Shaping a minibinder against a BadM/Rrf2 regulator

The target is a BadM/Rrf2 family transcriptional regulator from Ectothiorhodospiraceae, possibly a single domain of the protein. Its binding site combines helical surfaces, a short stretch of strand and the loops between them.

The target sequence is: MELTYYTDYALRVLLYAGAQGERRVPMREIARAYGISQDHLRKVVHRLARHGYLQTTQGRSGGLRLGCAPGAIRVGDVVRLMEDSLELIHCDRGPCPLCGHCSLKRALNGARDQFIQHLDGVTLEELLADPGTAQQLRRLSQDDPLPTSNG

The starting binder, 65 residues long, is: GSSSMEVRIILRMLKKYQKKYPNDPDVRRLVRRILKLRDEGDIESMFINFRVLQNAVREVERRSQ

All structures and binding effects here are computed, and none has been tested by experiment. The binder's second helix faces the target's Arg50, Gln55 and the loop from Gly67 to Ala69, while its third runs from the target's His51 and Tyr53 past Asp77 to Glu125. Each trial mutates the parent sequence, meaning the best binder so far, and is judged against it.

The first trial changes the binder's Asp26 to Asn. The aspartate rests against the target's Cys68 and hydrogen bonds to the backbone of Ala69. With this mutation, the binder is predicted to grip the target less well. Asparagine stays against Cys68 but loses the hydrogen bond, perhaps because a neutral amide is a weaker acceptor than a carboxylate.

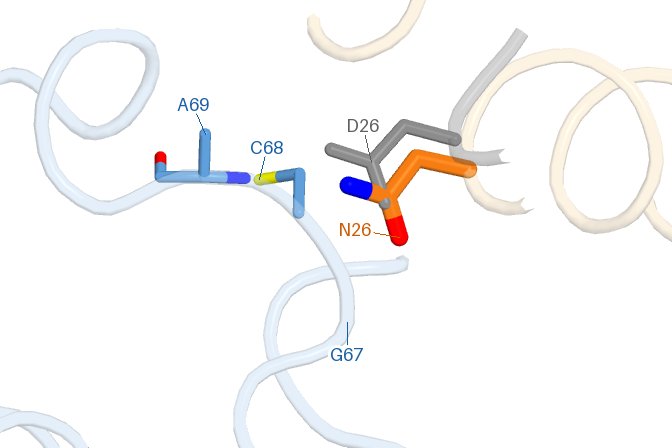
Asp26 to Asn near the target's Gly67, Cys68 and Ala69, with the old side chain in gray, the new one in orange and target residues in blue. Here and below, any dashes link polar atoms that lie close in one sampled model; some don't hold up in repeat predictions, and the text doesn't count them.

Next comes Leu37 to Ala, at a second-helix position that only grazes the target's Arg50. Against the parent sequence, it is expected to lose on binding. Alanine makes no lasting contact, and other contacts rearrange, with the binder's Ser45 losing its hydrogen bond to the target's His51. A larger side chain here may help seat the helix.

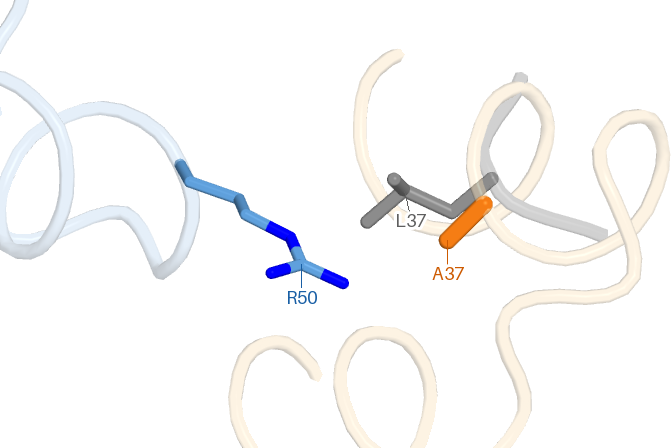
Leu37 to Ala beside the target's Arg50.

The third trial pairs Arg29 to Thr with Asn55 to Arg. Arg29 lies against the target's Gln55 and Gly67 and hydrogen bonds to the Gly67 backbone, while Asn55 meets the target's Ala72 and hydrogen bonds to Asp77. Together the changes sharply decrease predicted affinity. The variant cannot be placed reliably on the target, and either mutation could be responsible.

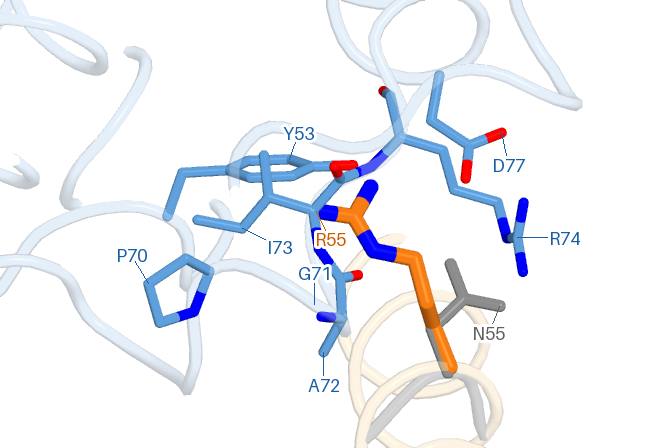
Asn55 to Arg, laid onto the parent's pose, near the target's Ala72, Arg74 and Asp77.

Toward the end of the third helix, the binder's Arg62 forms a salt bridge with the target's Glu125. With Arg62 to His, the modeled grip is far worse. Histidine keeps no steady hold on the target, probably because it is too short, and too rarely charged, to pair with the glutamate.

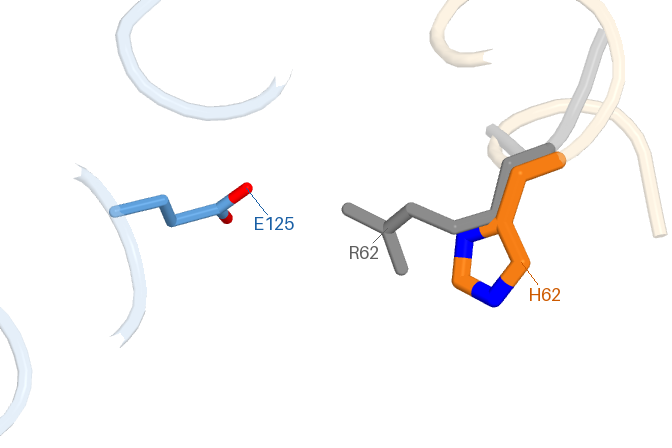
Arg62 to His opposite the target's Glu125.

The fifth trial is Arg29 to Leu, again at the arginine spanning the target's Gln55 and Gly67. It is predicted to bind less well than the parent sequence. Leucine still meets Gln55, but the Gly67 contact goes, as does a hydrogen bond from the binder's Arg33 to the target's Ala49. Arginine's long reach and hydrogen-bonding tip appear to matter here.

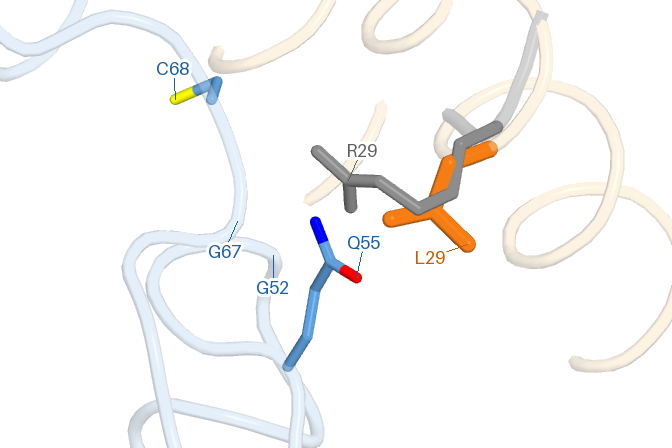
Arg29 to Leu near the target's Gly52, Gln55, Gly67 and Cys68.

Ala56 to Ser alters a third-helix residue that brushes the target's Ala72. The change increases predicted affinity. Serine lightly touches both Cys68 and Ala72, the binder's Val52 now reaches Cys68, and its Arg58 is no longer close to the target's similarly charged Arg74. No new hydrogen bond appears, so a subtle shift in seating may be the cause. Ser56 joins the parent sequence.

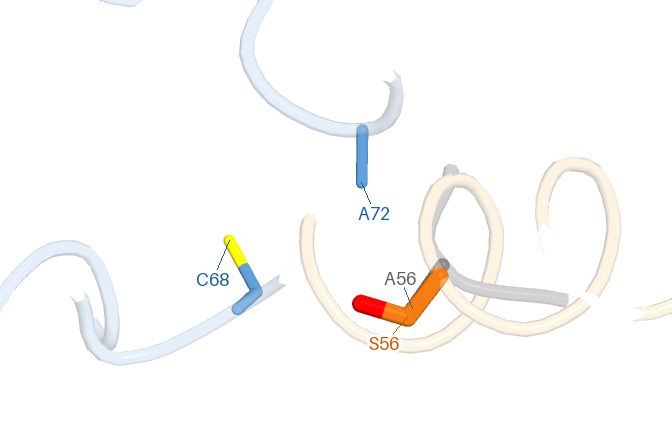
Ala56 to Ser beside the target's Cys68 and Ala72.

The seventh trial combines Arg33 to Val and Asn49 to Ile. Arg33 hydrogen bonds to the backbone of the target's Ala49 and Arg50, lying near the positive charge of Arg50. Asn49 bonds to the backbone of Arg50 and Gly52 and leans on His51. This binder is predicted to grip far worse, and it has no dependable bound position. Both new side chains are branched near the backbone and cannot hydrogen bond, but their effects cannot be separated.

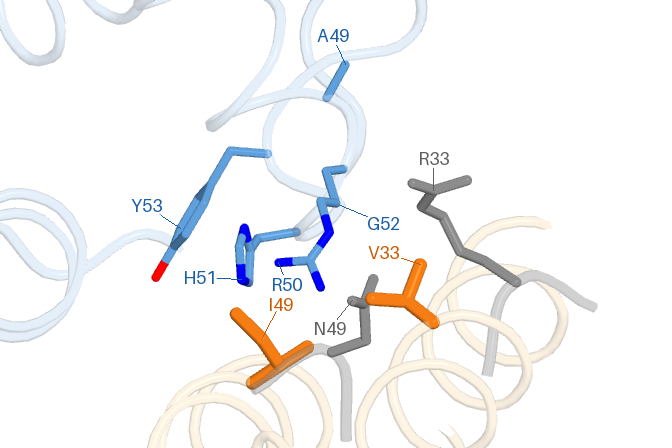
Arg33 to Val and Asn49 to Ile near the target's Ala49 to Tyr53.

Arg33 to Leu replaces the same arginine, with its bonds to the target's Ala49 and Arg50, on its own. Against the parent sequence, it wins on predicted binding. Leucine only skims Ala49, Arg50 and Gly52, while the binder's Leu37 settles against Arg50. Relief of charge repulsion, with a residue well suited to a helix, may outweigh the lost hydrogen bonds. Valine also removes the charge, so the previous loss probably stems from its shape or from Ile49. Leu33 is carried forward.

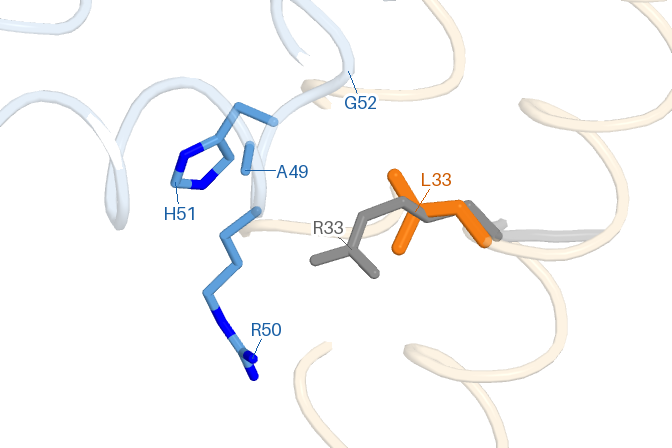
Arg33 to Leu near the target's Ala49, Arg50, His51 and Gly52.

In the ninth trial the binder's Val52, nestled against the target's Tyr53 and Cys68, becomes Thr. Predicted affinity falls steeply. Threonine leaves those partners, touching Gly52 and hydrogen bonding to the His51 backbone instead. Since valine and threonine are nearly the same shape, this spot seems to need a nonpolar surface more than an extra hydrogen bond.

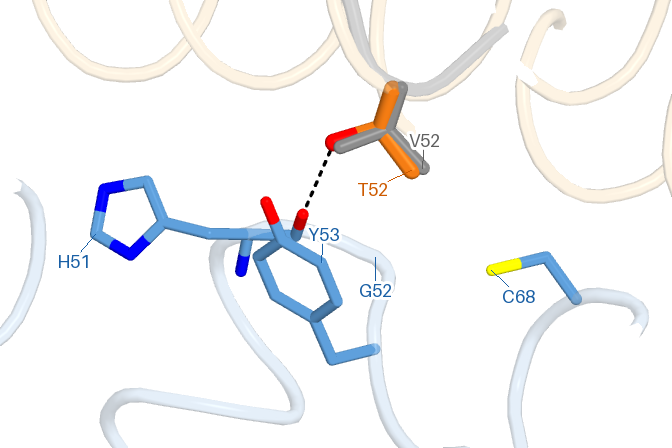
Val52 to Thr among the target's His51, Gly52, Tyr53 and Cys68.

Then comes Arg29 to Lys. In the current parent sequence, the arginine hydrogen bonds to the backbones of the target's Gly52 and Gly67 and lies along Gln55. With lysine, the computed grip is much worse, and the binder's placement becomes uncertain. Positive charge alone appears insufficient, plausibly because arginine's broad guanidinium group can bridge backbone carbonyls in a way lysine's amine cannot.

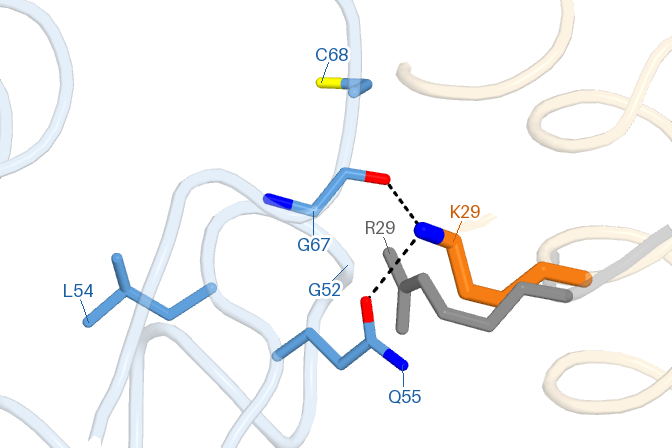
Arg29 to Lys near the target's Gly52, Gln55 and Gly67.

The eleventh trial joins Arg29 to Phe, at the same glycine-binding position, with Glu59 to Tyr. Glu59 touches the target's Gly71 and sits near Glu125, another acid. The pair is expected to lose on binding. Phenylalanine covers Gly52, Gln55 and Gly67 without hydrogen bonds, while tyrosine spreads over Ala69, Gly71 and Ala72 and bonds to Glu125. Losing arginine's bonds may cost more than these contacts return, though neither mutation is tested alone.

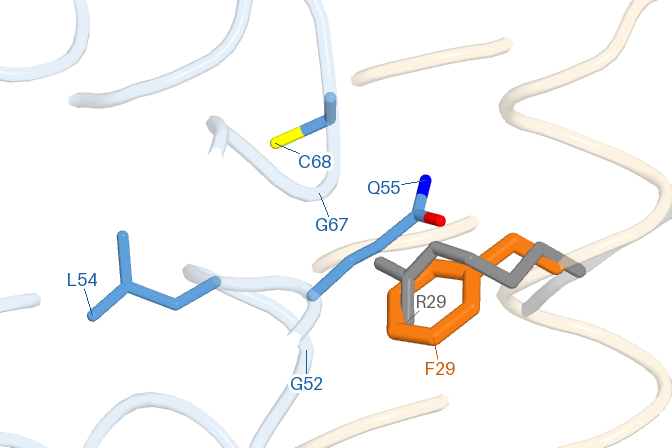
Arg29 to Phe near the target's Gly52, Gln55 and Gly67.

Asp26 to Glu and Arg51 to Gln are tried together. Asp26 contacts the target's Cys68 and Ala69, and Arg51 forms a salt bridge with the target's Asp77, close to the positive Arg80. The changes greatly decrease predicted affinity. Glutamate hydrogen bonds to the backbones of Cys68 and Ala69, but glutamine scarcely reaches Asp77. The missing salt bridge is the more obvious suspect, although the longer acid could also contribute.

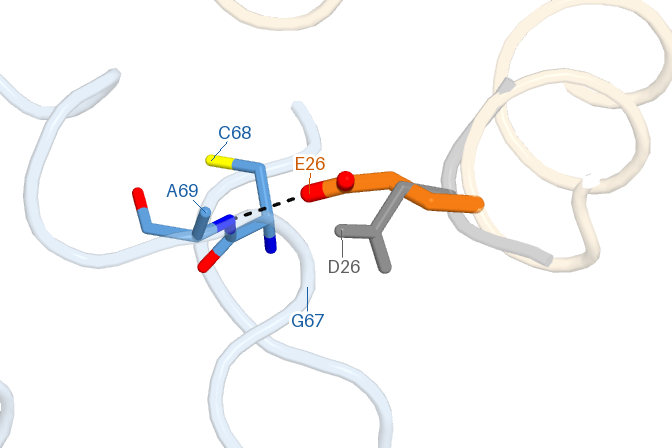
Asp26 to Glu beside the target's Gly67, Cys68 and Ala69.

The thirteenth trial makes Leu37 to His and Asn49 to Thr. Leu37 rests on the target's Arg50, while Asn49 touches His51 and bonds to the Arg50 and Gly52 backbones. With both mutations, the binder is expected to grip better. Histidine lies against Arg50 and hydrogen bonds to its backbone, and threonine keeps only the His51 contact. The binder's Leu33 now meets His51, and its Asp26 lets go of the target's loop. Histidine may be taking over a bond that asparagine gives up, but the gain belongs to the pair, and both enter the parent sequence.

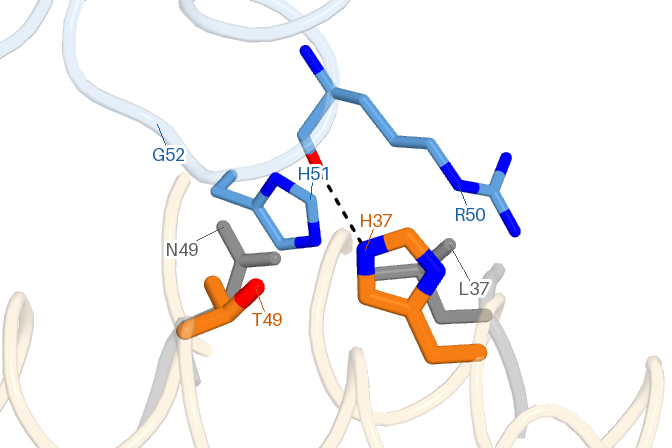
Leu37 to His and Asn49 to Thr near the target's Arg50, His51 and Gly52.

Next, Arg29 to His accompanies Thr49 to Tyr. Arg29 still links the target's Gly52 and Gly67, and Thr49 sits against His51. The combination loses heavily on predicted binding, with no trustworthy model of the complex. Histidine may fall short of the glycines, tyrosine may crowd His51, or both.

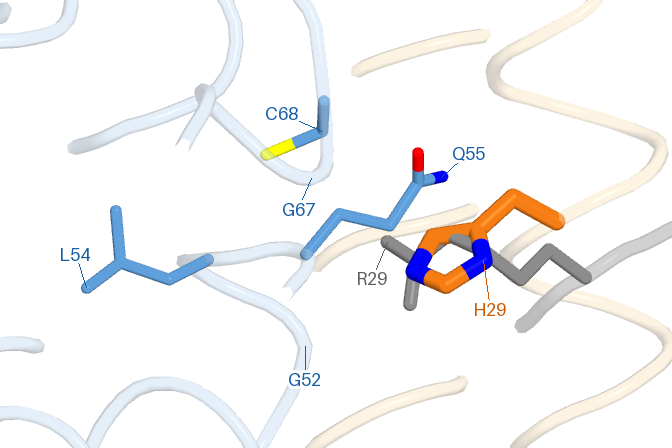
Arg29 to His near the target's Gly52, Gln55 and Gly67.

The fifteenth trial couples Ser56 to Asp with Glu59 to Asn. Ser56 brushes the target's Cys68 and Ala72, and Glu59 meets Gly71 near Glu125. These changes lower predicted affinity. Aspartate presses on Cys68 and bonds to the Ala69 backbone, and asparagine contacts Gly71 and Ala72. However, the binder's Arg62 loses its salt bridge to Glu125, which may explain the decline, given the result with His62.

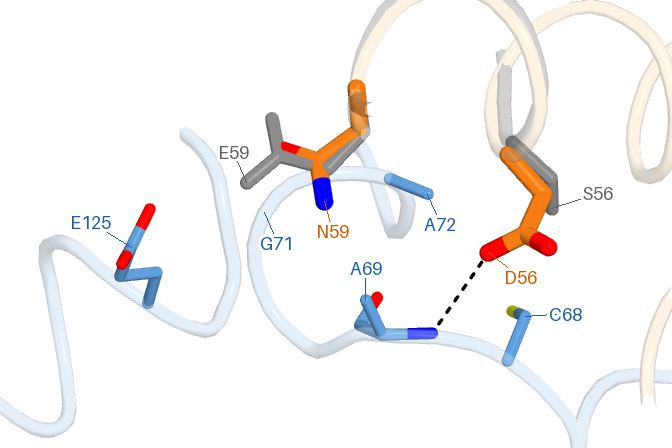
Ser56 to Asp and Glu59 to Asn near the target's Cys68, Ala69, Gly71, Ala72 and Glu125.

Glu40 to Asp shortens a second-helix acid that forms a salt bridge with the target's Arg50. The predicted grip is about the same, and the parent sequence stays as it is. Aspartate makes no consistent contact, so this bridge seems dispensable, perhaps because the binder's Asp42 also pairs with Arg50.

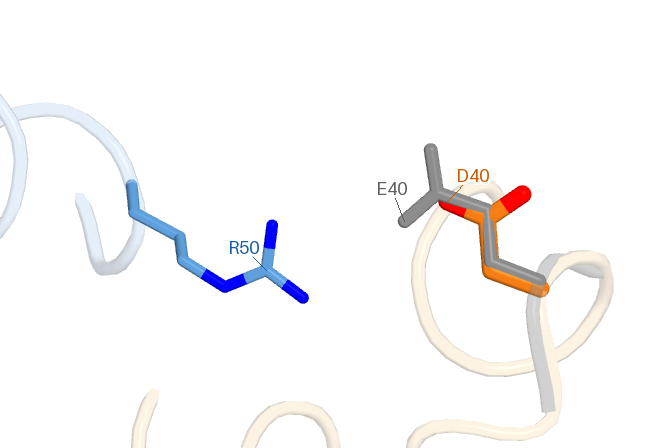
Glu40 to Asp beside the target's Arg50.

His37 to Asn replaces the ring that lies against the target's Arg50 and bonds to its backbone. The variant is expected to bind less well than the parent sequence. Asparagine only just reaches Arg50, and the binder's Leu33 slips off the target's His51. As with alanine, a smaller side chain seems unable to support this part of the interface.

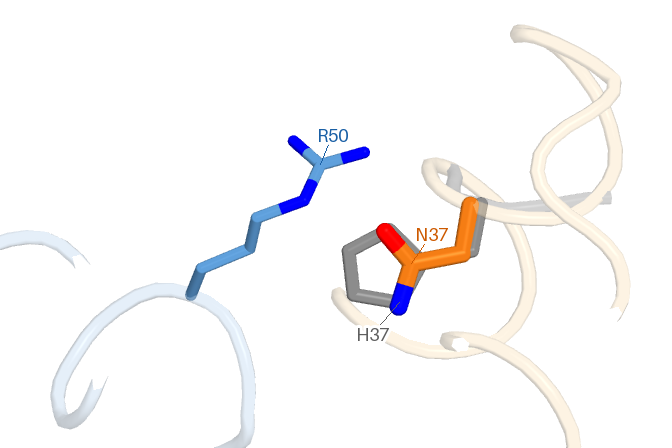
His37 to Asn beside the target's Arg50.

The best design overall comes from the thirteenth trial and carries Arg33 to Leu, Leu37 to His, Asn49 to Thr and Ala56 to Ser. It is predicted to bind far better than the start, and its interface is modeled with confidence.

Its sequence is: GSSSMEVRIILRMLKKYQKKYPNDPDVRRLVRLILKHRDEGDIESMFITFRVLQNSVREVERRSQ

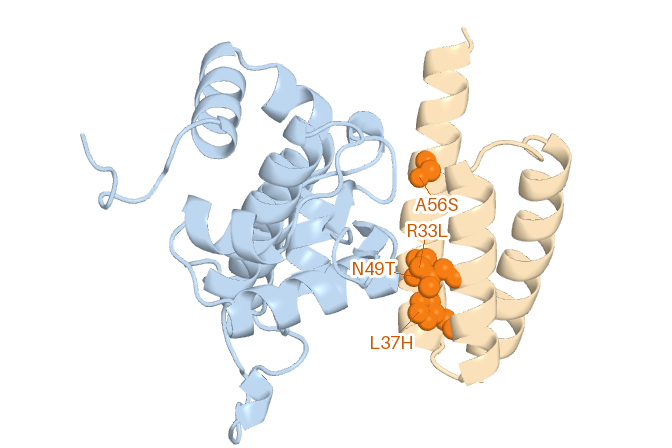
The final complex, with the target in pale blue, the binder in pale orange and the side chains that differ from the start as orange spheres.

For this target, the predictions favor a binder with arginine at position 29 to reach the target's Gly52 and Gly67 backbones, nonpolar valine at 52 against Tyr53, and arginine at 62 to pair with Glu125. They also support keeping the binder's Arg51 and Asn55 facing the target's Asp77, although those two are only changed alongside other mutations.

Around the target's Arg50 and His51, the models prefer leucine to arginine at binder position 33, and histidine at 37 together with threonine at 49. Small, polar serine suits position 56, while the length of the acid at 40 matters little. The predictions argue against replacing Arg29, even with lysine, shrinking residue 37, making residue 52 polar or giving up the salt bridge to Glu125. New hydrogen bonds elsewhere do not appear to make up for those losses.